# Editing a nanobody against a ClpS-domain protein

The target was an adaptor protein ClpS core domain-containing protein from the Bacteroidota/Chlorobiota group.

Target sequence: MEEVKTFSGSGTGQDVERKLILFNSNHFWEEVITQLQKATGFDLVHCEQIAIIAHTKGKAVVKSGDMEDLMKIESILKEINLVTKIE

Starting nanobody, numbered sequentially along the chain: EVQLVESGGGLVQAGGSLRLSCAASGFTVSPLLMGWYRQAPGKQRVVVASIFIIGITQYANSVKGRFTISRDNAKNTVYLQMNSLKPEDTAVYYCARGGLINTDSAASWGQGTQVTVSS

A model of the two together, with the target as the first chain:
């Protein structure tokens, strides 16, 4: 009945939703758009909307979802040193 | 293979207007952020106007209300309409891929077109 140590890896089976945040940077616009498309599979318009929000507000939500999905996306964004956080 | 060719510059009296054109080849302008830069004598090149994929435009404060950036996707061309020109607008104007107001340099740009505004 003792499962205390491994709980973090199993999730809860509930509505646990995390957010992947992209912060503003001084990358070229095309780099950011291209990498967002690669990481998320979102269309060009959606990726530009995210980039505009990150540029104008300092940060933008890229996607909400489970930790495993967001970590895969984050790893791709970090290939070009985009600044991100999962919350 | 990427090429940007600016045209439409010239000598104009203060208060006048010019329309600059930027013909692009080797890529399509419509799915990109496009911009106009200018470089005045002895100064660094700066962004004066940008047009985003979704059609939002931004302008440097010094040209806001006087300049208008636009694009014609059928001709793969970006324009800069310059009205109420002032002597301080004298510069070489460059069309560019990329270029955010207050942020950075473009990924690529053309050879430029001279605009001279006389008193």
């Amino acid at each position: 009945m003792e499962e205390v140590k491994t709980f973090s890896g199993s999730g809860t089976g509930q509505d646990v939703e995390r957010k992947l945040i992209l912060f503003n940077s001084n990358h070229f616009w095309e780099e950011v758009i291209t990498q967002l498309q690669k990481a998320t599979g979102f269309d060009l318009v959606h990726c530009e909307q995210i980039a505009i929000i990150a540029h104008t507000k300092g940060k933008a939500v890229v996607k909400s979802g489970d930790m495993e999905d967001l970590m895969k996306i984050e790893s791709i964004l970090k290939e070009i040193n985009l600044v991100t956080k999962i919350e | 293979e990427v090429q940007l060719v600016e045209s439409g510059g010239g000598l104009v009296q203060a208060g006048g207007s010019l329309r600059l054109s930027c013909a692009a080849s080797g890529f399509t302008v419509s799915p990109l952020l496009m911009g106009w830069y200018r470089q005045a004598p002895g100064k660094q090149r700066v962004v004066v106007a940008s047009i985003f994929i979704i059609g939002i435009t931004q302008y440097a404060n010094s040209v806001k209300g006087r300049f208008t950036i636009s694009r014609d996707n059928a001709k793969n061309t970006v324009y800069l309409q310059m009205n109420s020109l002032k002597p301080e607008d004298t510069a070489v104007y460059y069309c560019a891929r990329g270029g955010l107001i207050n942020t950075d340099s473009a990924a690529s740009w053309g050879q430029g077109t001279q605009v001279t505004v006389s008193s």

Every structure described here, and every gain, loss or tie, was computed rather than measured.

## 1. P31S

P31S, in CDR1, was predicted to improve binding and became the current lead. Proline and serine both only grazed target L44, so the contacts did not explain the gain. Serine may have let the loop settle more freely.

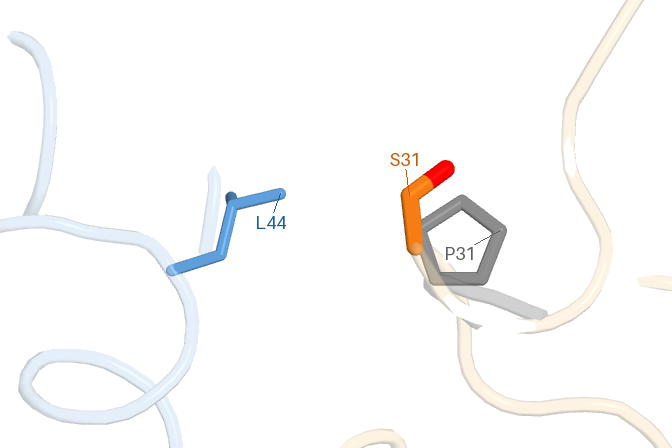
P31S beside target L44, with the old side chain gray, the new one orange and the target blue. Throughout, dashed lines are the polar contacts of just the one model drawn; the description keeps to bonds found in a majority of the models.

## 2. I53Y + G98W

I53Y + G98W came out far behind in the prediction. Binder I53 had rested against target L44 and E48, hydrogen-bonding to E48 through its backbone, while G98 had brushed target W29. The variant could not be placed reliably. Either new aromatic ring may have been too bulky.

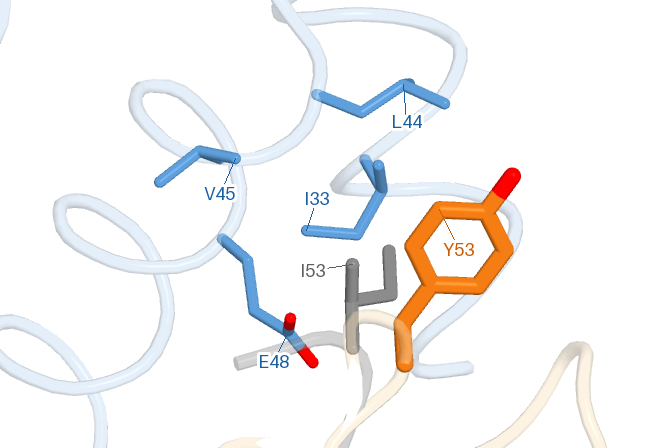
I53Y with target I33, L44, V45 and E48.

## 3. Q58I

Q58I, in CDR2, was predicted to be neutral and was not kept. Glutamine had made no consistent contact, and isoleucine only skimmed target I52 and T56. Elsewhere, binder I101 gained packing against target W29 while binder R97 lost its salt bridge to target E30, possibly an even trade.

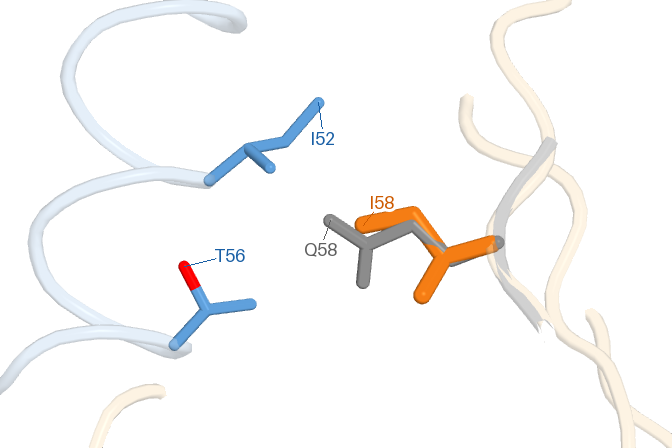
Q58I near target I52 and T56, with the old binder laid onto the new pose.

## 4. L33W

Predicted binding was much weaker with L33W. This CDR1 leucine had lain against target W29, and with tryptophan no convincing binding arrangement emerged. The larger ring probably lacked room.

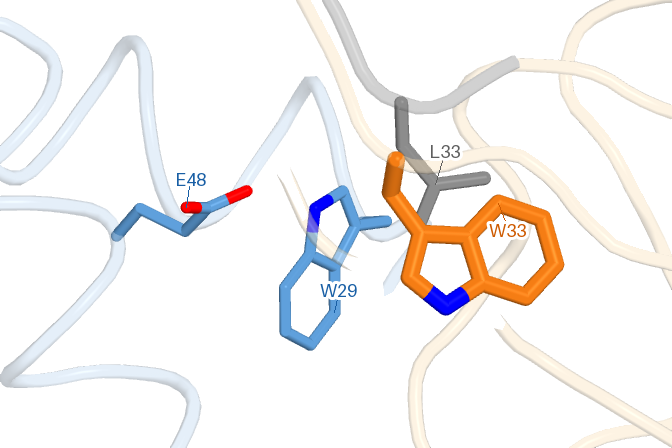
L33W with target W29 and E48.

## 5. A106S

A106S, in CDR3, was predicted to be strongly deleterious. Alanine had made only glancing contact with target F28, yet serine left the nanobody's placement uncertain. So light a contact did not explain so large a loss.

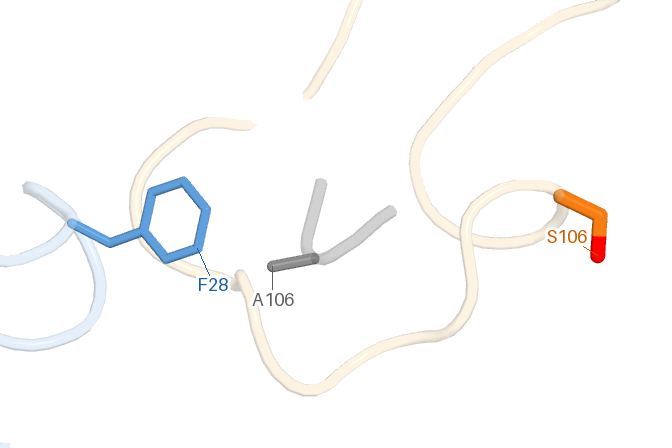
A106S near target F28, with the variant laid onto the earlier design's pose.

## 6. F52H

F52H made the nanobody far less likely to bind, by the model. The CDR2 phenylalanine had nestled against target W29, E48 and I52, whereas histidine gave no dependable fit. A smaller, more polar ring presumably suited this largely hydrophobic patch poorly.

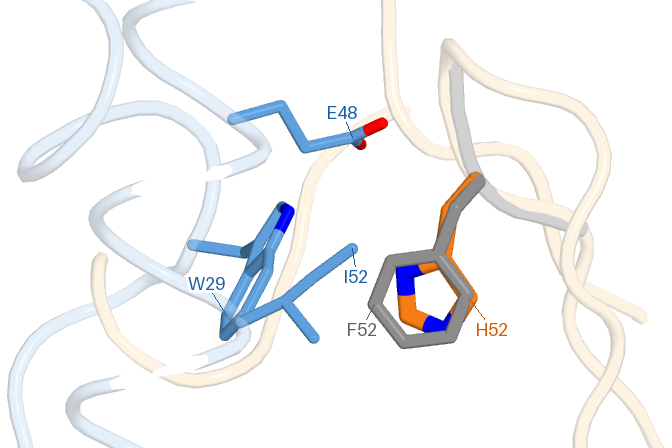
F52H with target W29, E48 and I52, the variant laid onto the earlier design's pose.

## 7. G99H

G99H, in CDR3, came out far ahead in the prediction and joined P31S in the current lead. Glycine had only brushed target F28 and W29. Histidine lay along target N26, H27 and F28, and its backbone hydrogen-bonded to target H55.

The nanobody also shifted, bringing its F52, I53 and I54 against target H55, W29 and L44, respectively. Giving the target loop a side chain to rest on apparently helped seat CDR2 too.

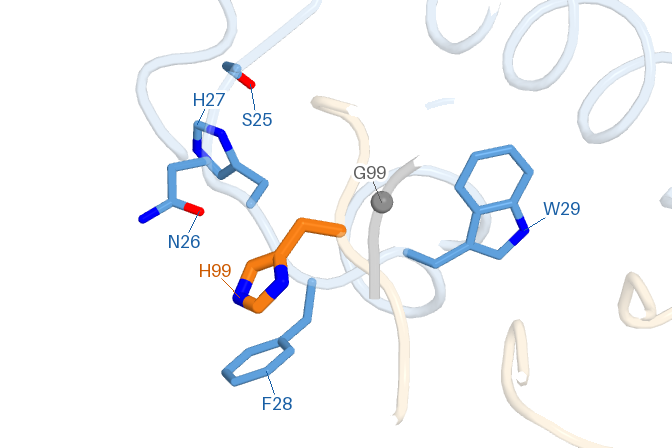
G99H with target S25 through W29, the old binder laid onto the new pose.

## 8. G98R

G98R was predicted to impair binding severely. Arginine kept glycine's backbone-to-backbone hydrogen bond with target W29. However, binder F52 lost its packing and H99 its backbone hydrogen bond, both with target H55, and binder L100 came away from target L22. A long side chain here may have pushed its neighbors out of place.

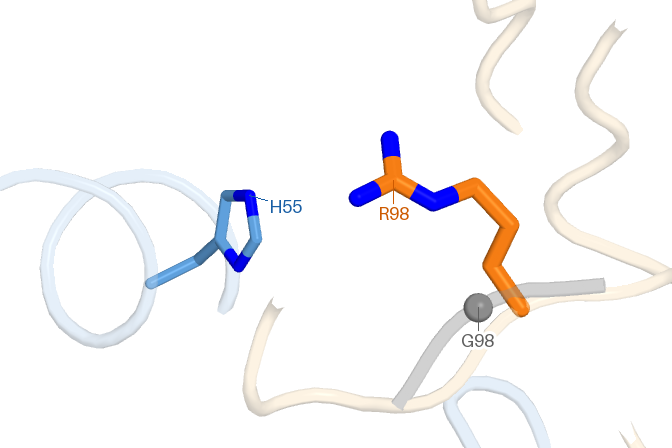
G98R with target H55.

## 9. L32S + H99E

L32S + H99E left predicted binding about the same, and the current lead stayed. Binder position 32 exchanged packing against target E30 for a hydrogen bond to it. Glutamate reproduced histidine's contacts, suggesting that they did not require a ring. Binder L100 gained a backbone hydrogen bond with target S25 and binder A107 met target F28, without net benefit.

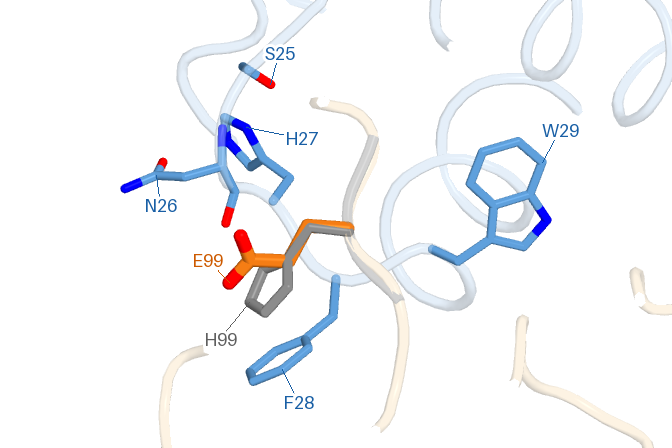
H99E with target S25 through W29.

## 10. L32S + H99R

Predicted binding was stronger with L32S + H99R, and both edits entered the current lead. S32 only grazed target W29 and E30. R99 preserved histidine's contacts and added a hydrogen bond to the backbone of target N26.

Since the previous design also carried L32S, the difference between the two favored arginine over glutamate, perhaps for its reach and hydrogen-bond donors. Serine's own contribution remained unknown.

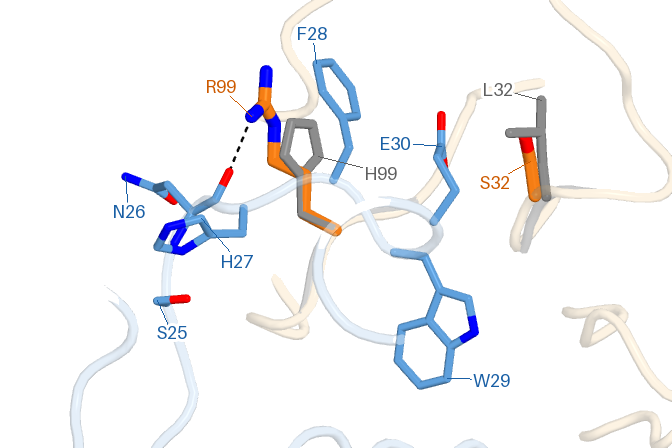
L32S + H99R with target S25 through E30.

## 11. R99E + L100G

R99E + L100G was predicted to be highly deleterious. Binder L100 had filled a pocket lined by target L22, N24, W29, V32 and A51. Glycine retained only a backbone hydrogen bond with target H27, and E99 only its packing against target F28. Binder I101 found new partners, but G98 lost its bond to target W29. Removing the leucine plausibly hurt, though the edits were not separated.

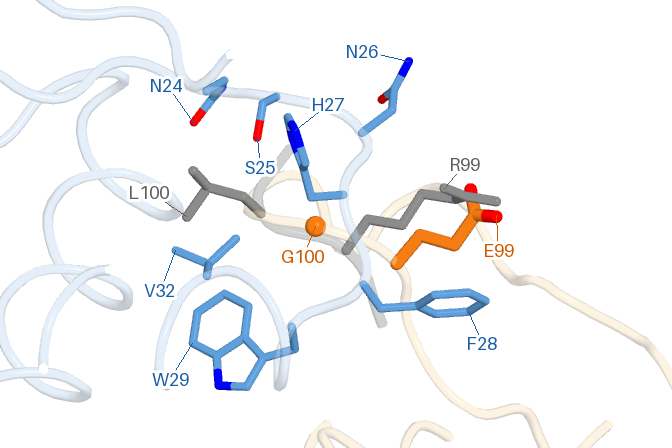
R99E + L100G with target N24 through W29 and V32.

## 12. L100N

L100N fell far behind the current lead in the prediction. Asparagine kept the backbone hydrogen bonds to target H27 and H55 and added a bond to S25, but of leucine's pocket contacts only V32 remained. Binder R99 and N102 also lost contacts with target H55. The new polar bond seemed a poor replacement for hydrophobic packing.

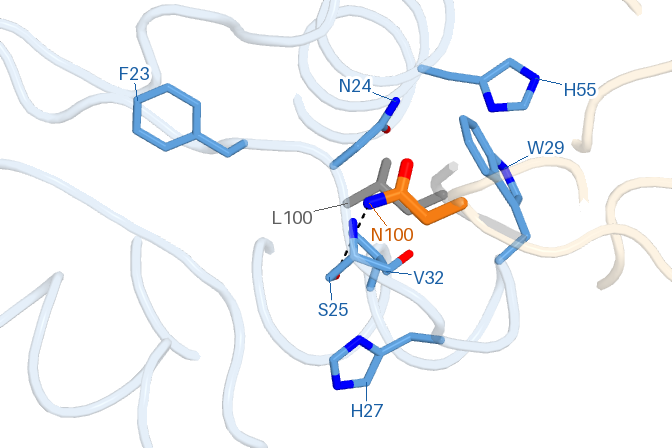
L100N with target F23, N24, S25, H27, W29, V32 and H55.

## 13. R99P + L100N

With R99P + L100N, the design was much less likely to bind, by the model. Both positions gave up their packing and hydrogen bonds: P99 merely brushed target W29, and N100 skimmed target S25, N26, H27 and H55. Binder G98 and I101 lost backbone bonds too. Proline may have distorted CDR3, although L100N alone had already caused a large drop.

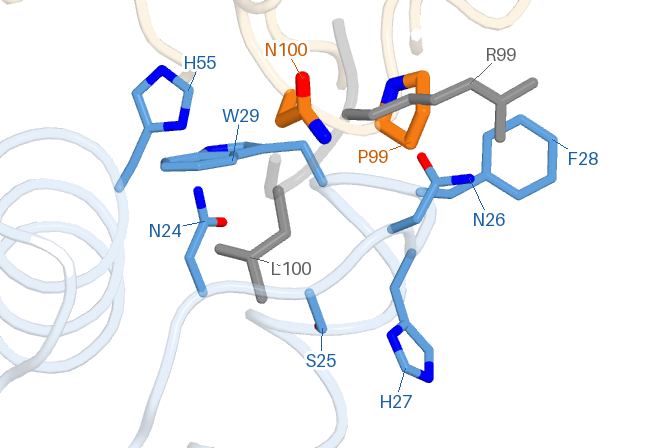
R99P + L100N with target N24 through W29 and H55, the old binder laid onto the new pose.

## 14. L33K + G98F

L33K + G98F was predicted to impair binding. Both positions kept their contacts with target W29, and some contacts formed elsewhere. But binder F52 and R99 lost contacts with target H55, and L100 no longer reached target L22. That pattern echoed G98R, suggesting crowding at position 98, though lysine may also have contributed.

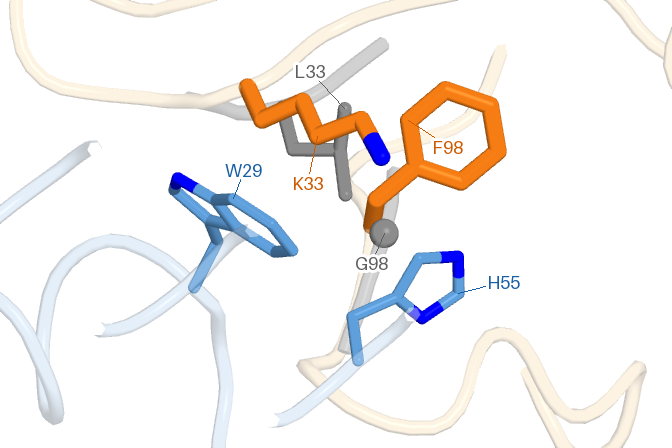
L33K + G98F with target W29 and H55.

## 15. L100T

Predicted binding was weaker with L100T. Threonine still lay against target W29 and V32 and hydrogen-bonded to the backbone of target S25 and H27, but it lost leucine's packing with L22, N24 and A51. The polar bonds may have partly compensated for the shorter side chain.

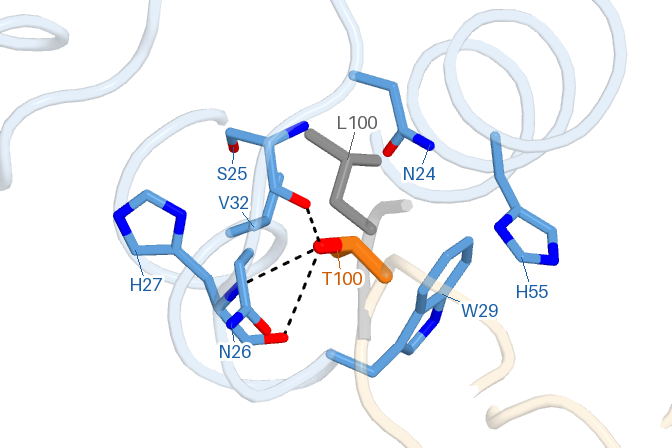
L100T with target N24 through H27, W29, V32 and H55.

## 16. L33I

L33I came out behind in the prediction. Isoleucine sat against target W29 as leucine had, and binder S32 gained a hydrogen bond to target E30. The contacts did not account for the loss, though branching nearer the backbone may have fitted less well.

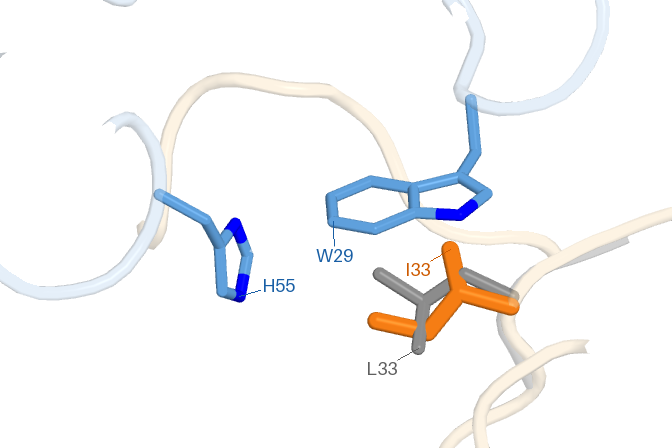
L33I with target W29 and H55.

## 17. L100V

L100V was predicted to weaken binding greatly. Valine kept the backbone hydrogen bonds and the packing with target N24, W29 and V32, but fell short of L22 and A51. Binder R99 also lost its bond to target H55. Hydrophobicity alone seemed insufficient, since valine offered neither leucine's reach nor threonine's hydroxyl.

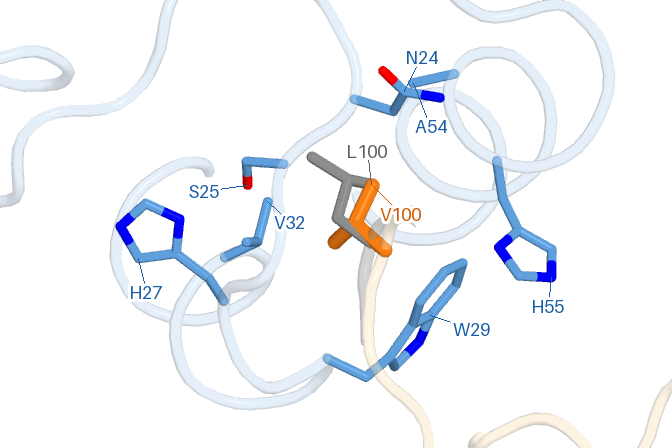
L100V with target N24, S25, H27, W29, V32, A54 and H55.

## What this target wants from a binder

The best overall was design 10, carrying P31S + L32S + G99R relative to the start. Its predicted binding was far stronger than the starting nanobody's, and its interface was modelled with confidence.

Final sequence: EVQLVESGGGLVQAGGSLRLSCAASGFTVSSSLMGWYRQAPGKQRVVVASIFIIGITQYANSVKGRFTISRDNAKNTVYLQMNSLKPEDTAVYYCARGRLINTDSAASWGQGTQVTVSS

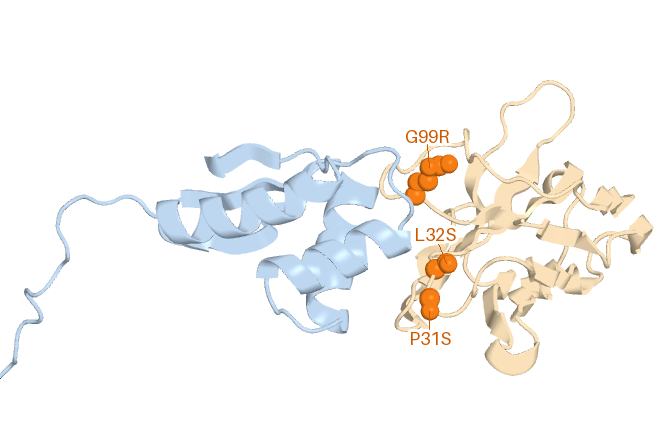
The final complex, with the target pale blue, the binder pale orange and side chains that differ from the start as orange spheres.

Against the target's helices, the predictions favored hydrophobic side chains of particular shapes: binder L33 on target W29, F52 among target W29, E48, I52 and H55, and I53 and I54 near target L44, both with backbone hydrogen bonds to target E48. Binder R97 supplied a salt bridge to target E30. At binder position 31, serine was preferred to proline.

Along the target loop from N24 to F28, they favored a CDR3 held close by backbone hydrogen bonds, with glycine at 98, a substantial side chain such as arginine at 99, and leucine at 100 reaching toward target L22 and A51.

The predictions argued against bulk at binder position 98, shorter or polar residues at 100, histidine at 52, serine at 106, and even a conservative replacement for L33. Extra hydrogen bonds did not make up for an underfilled leucine pocket.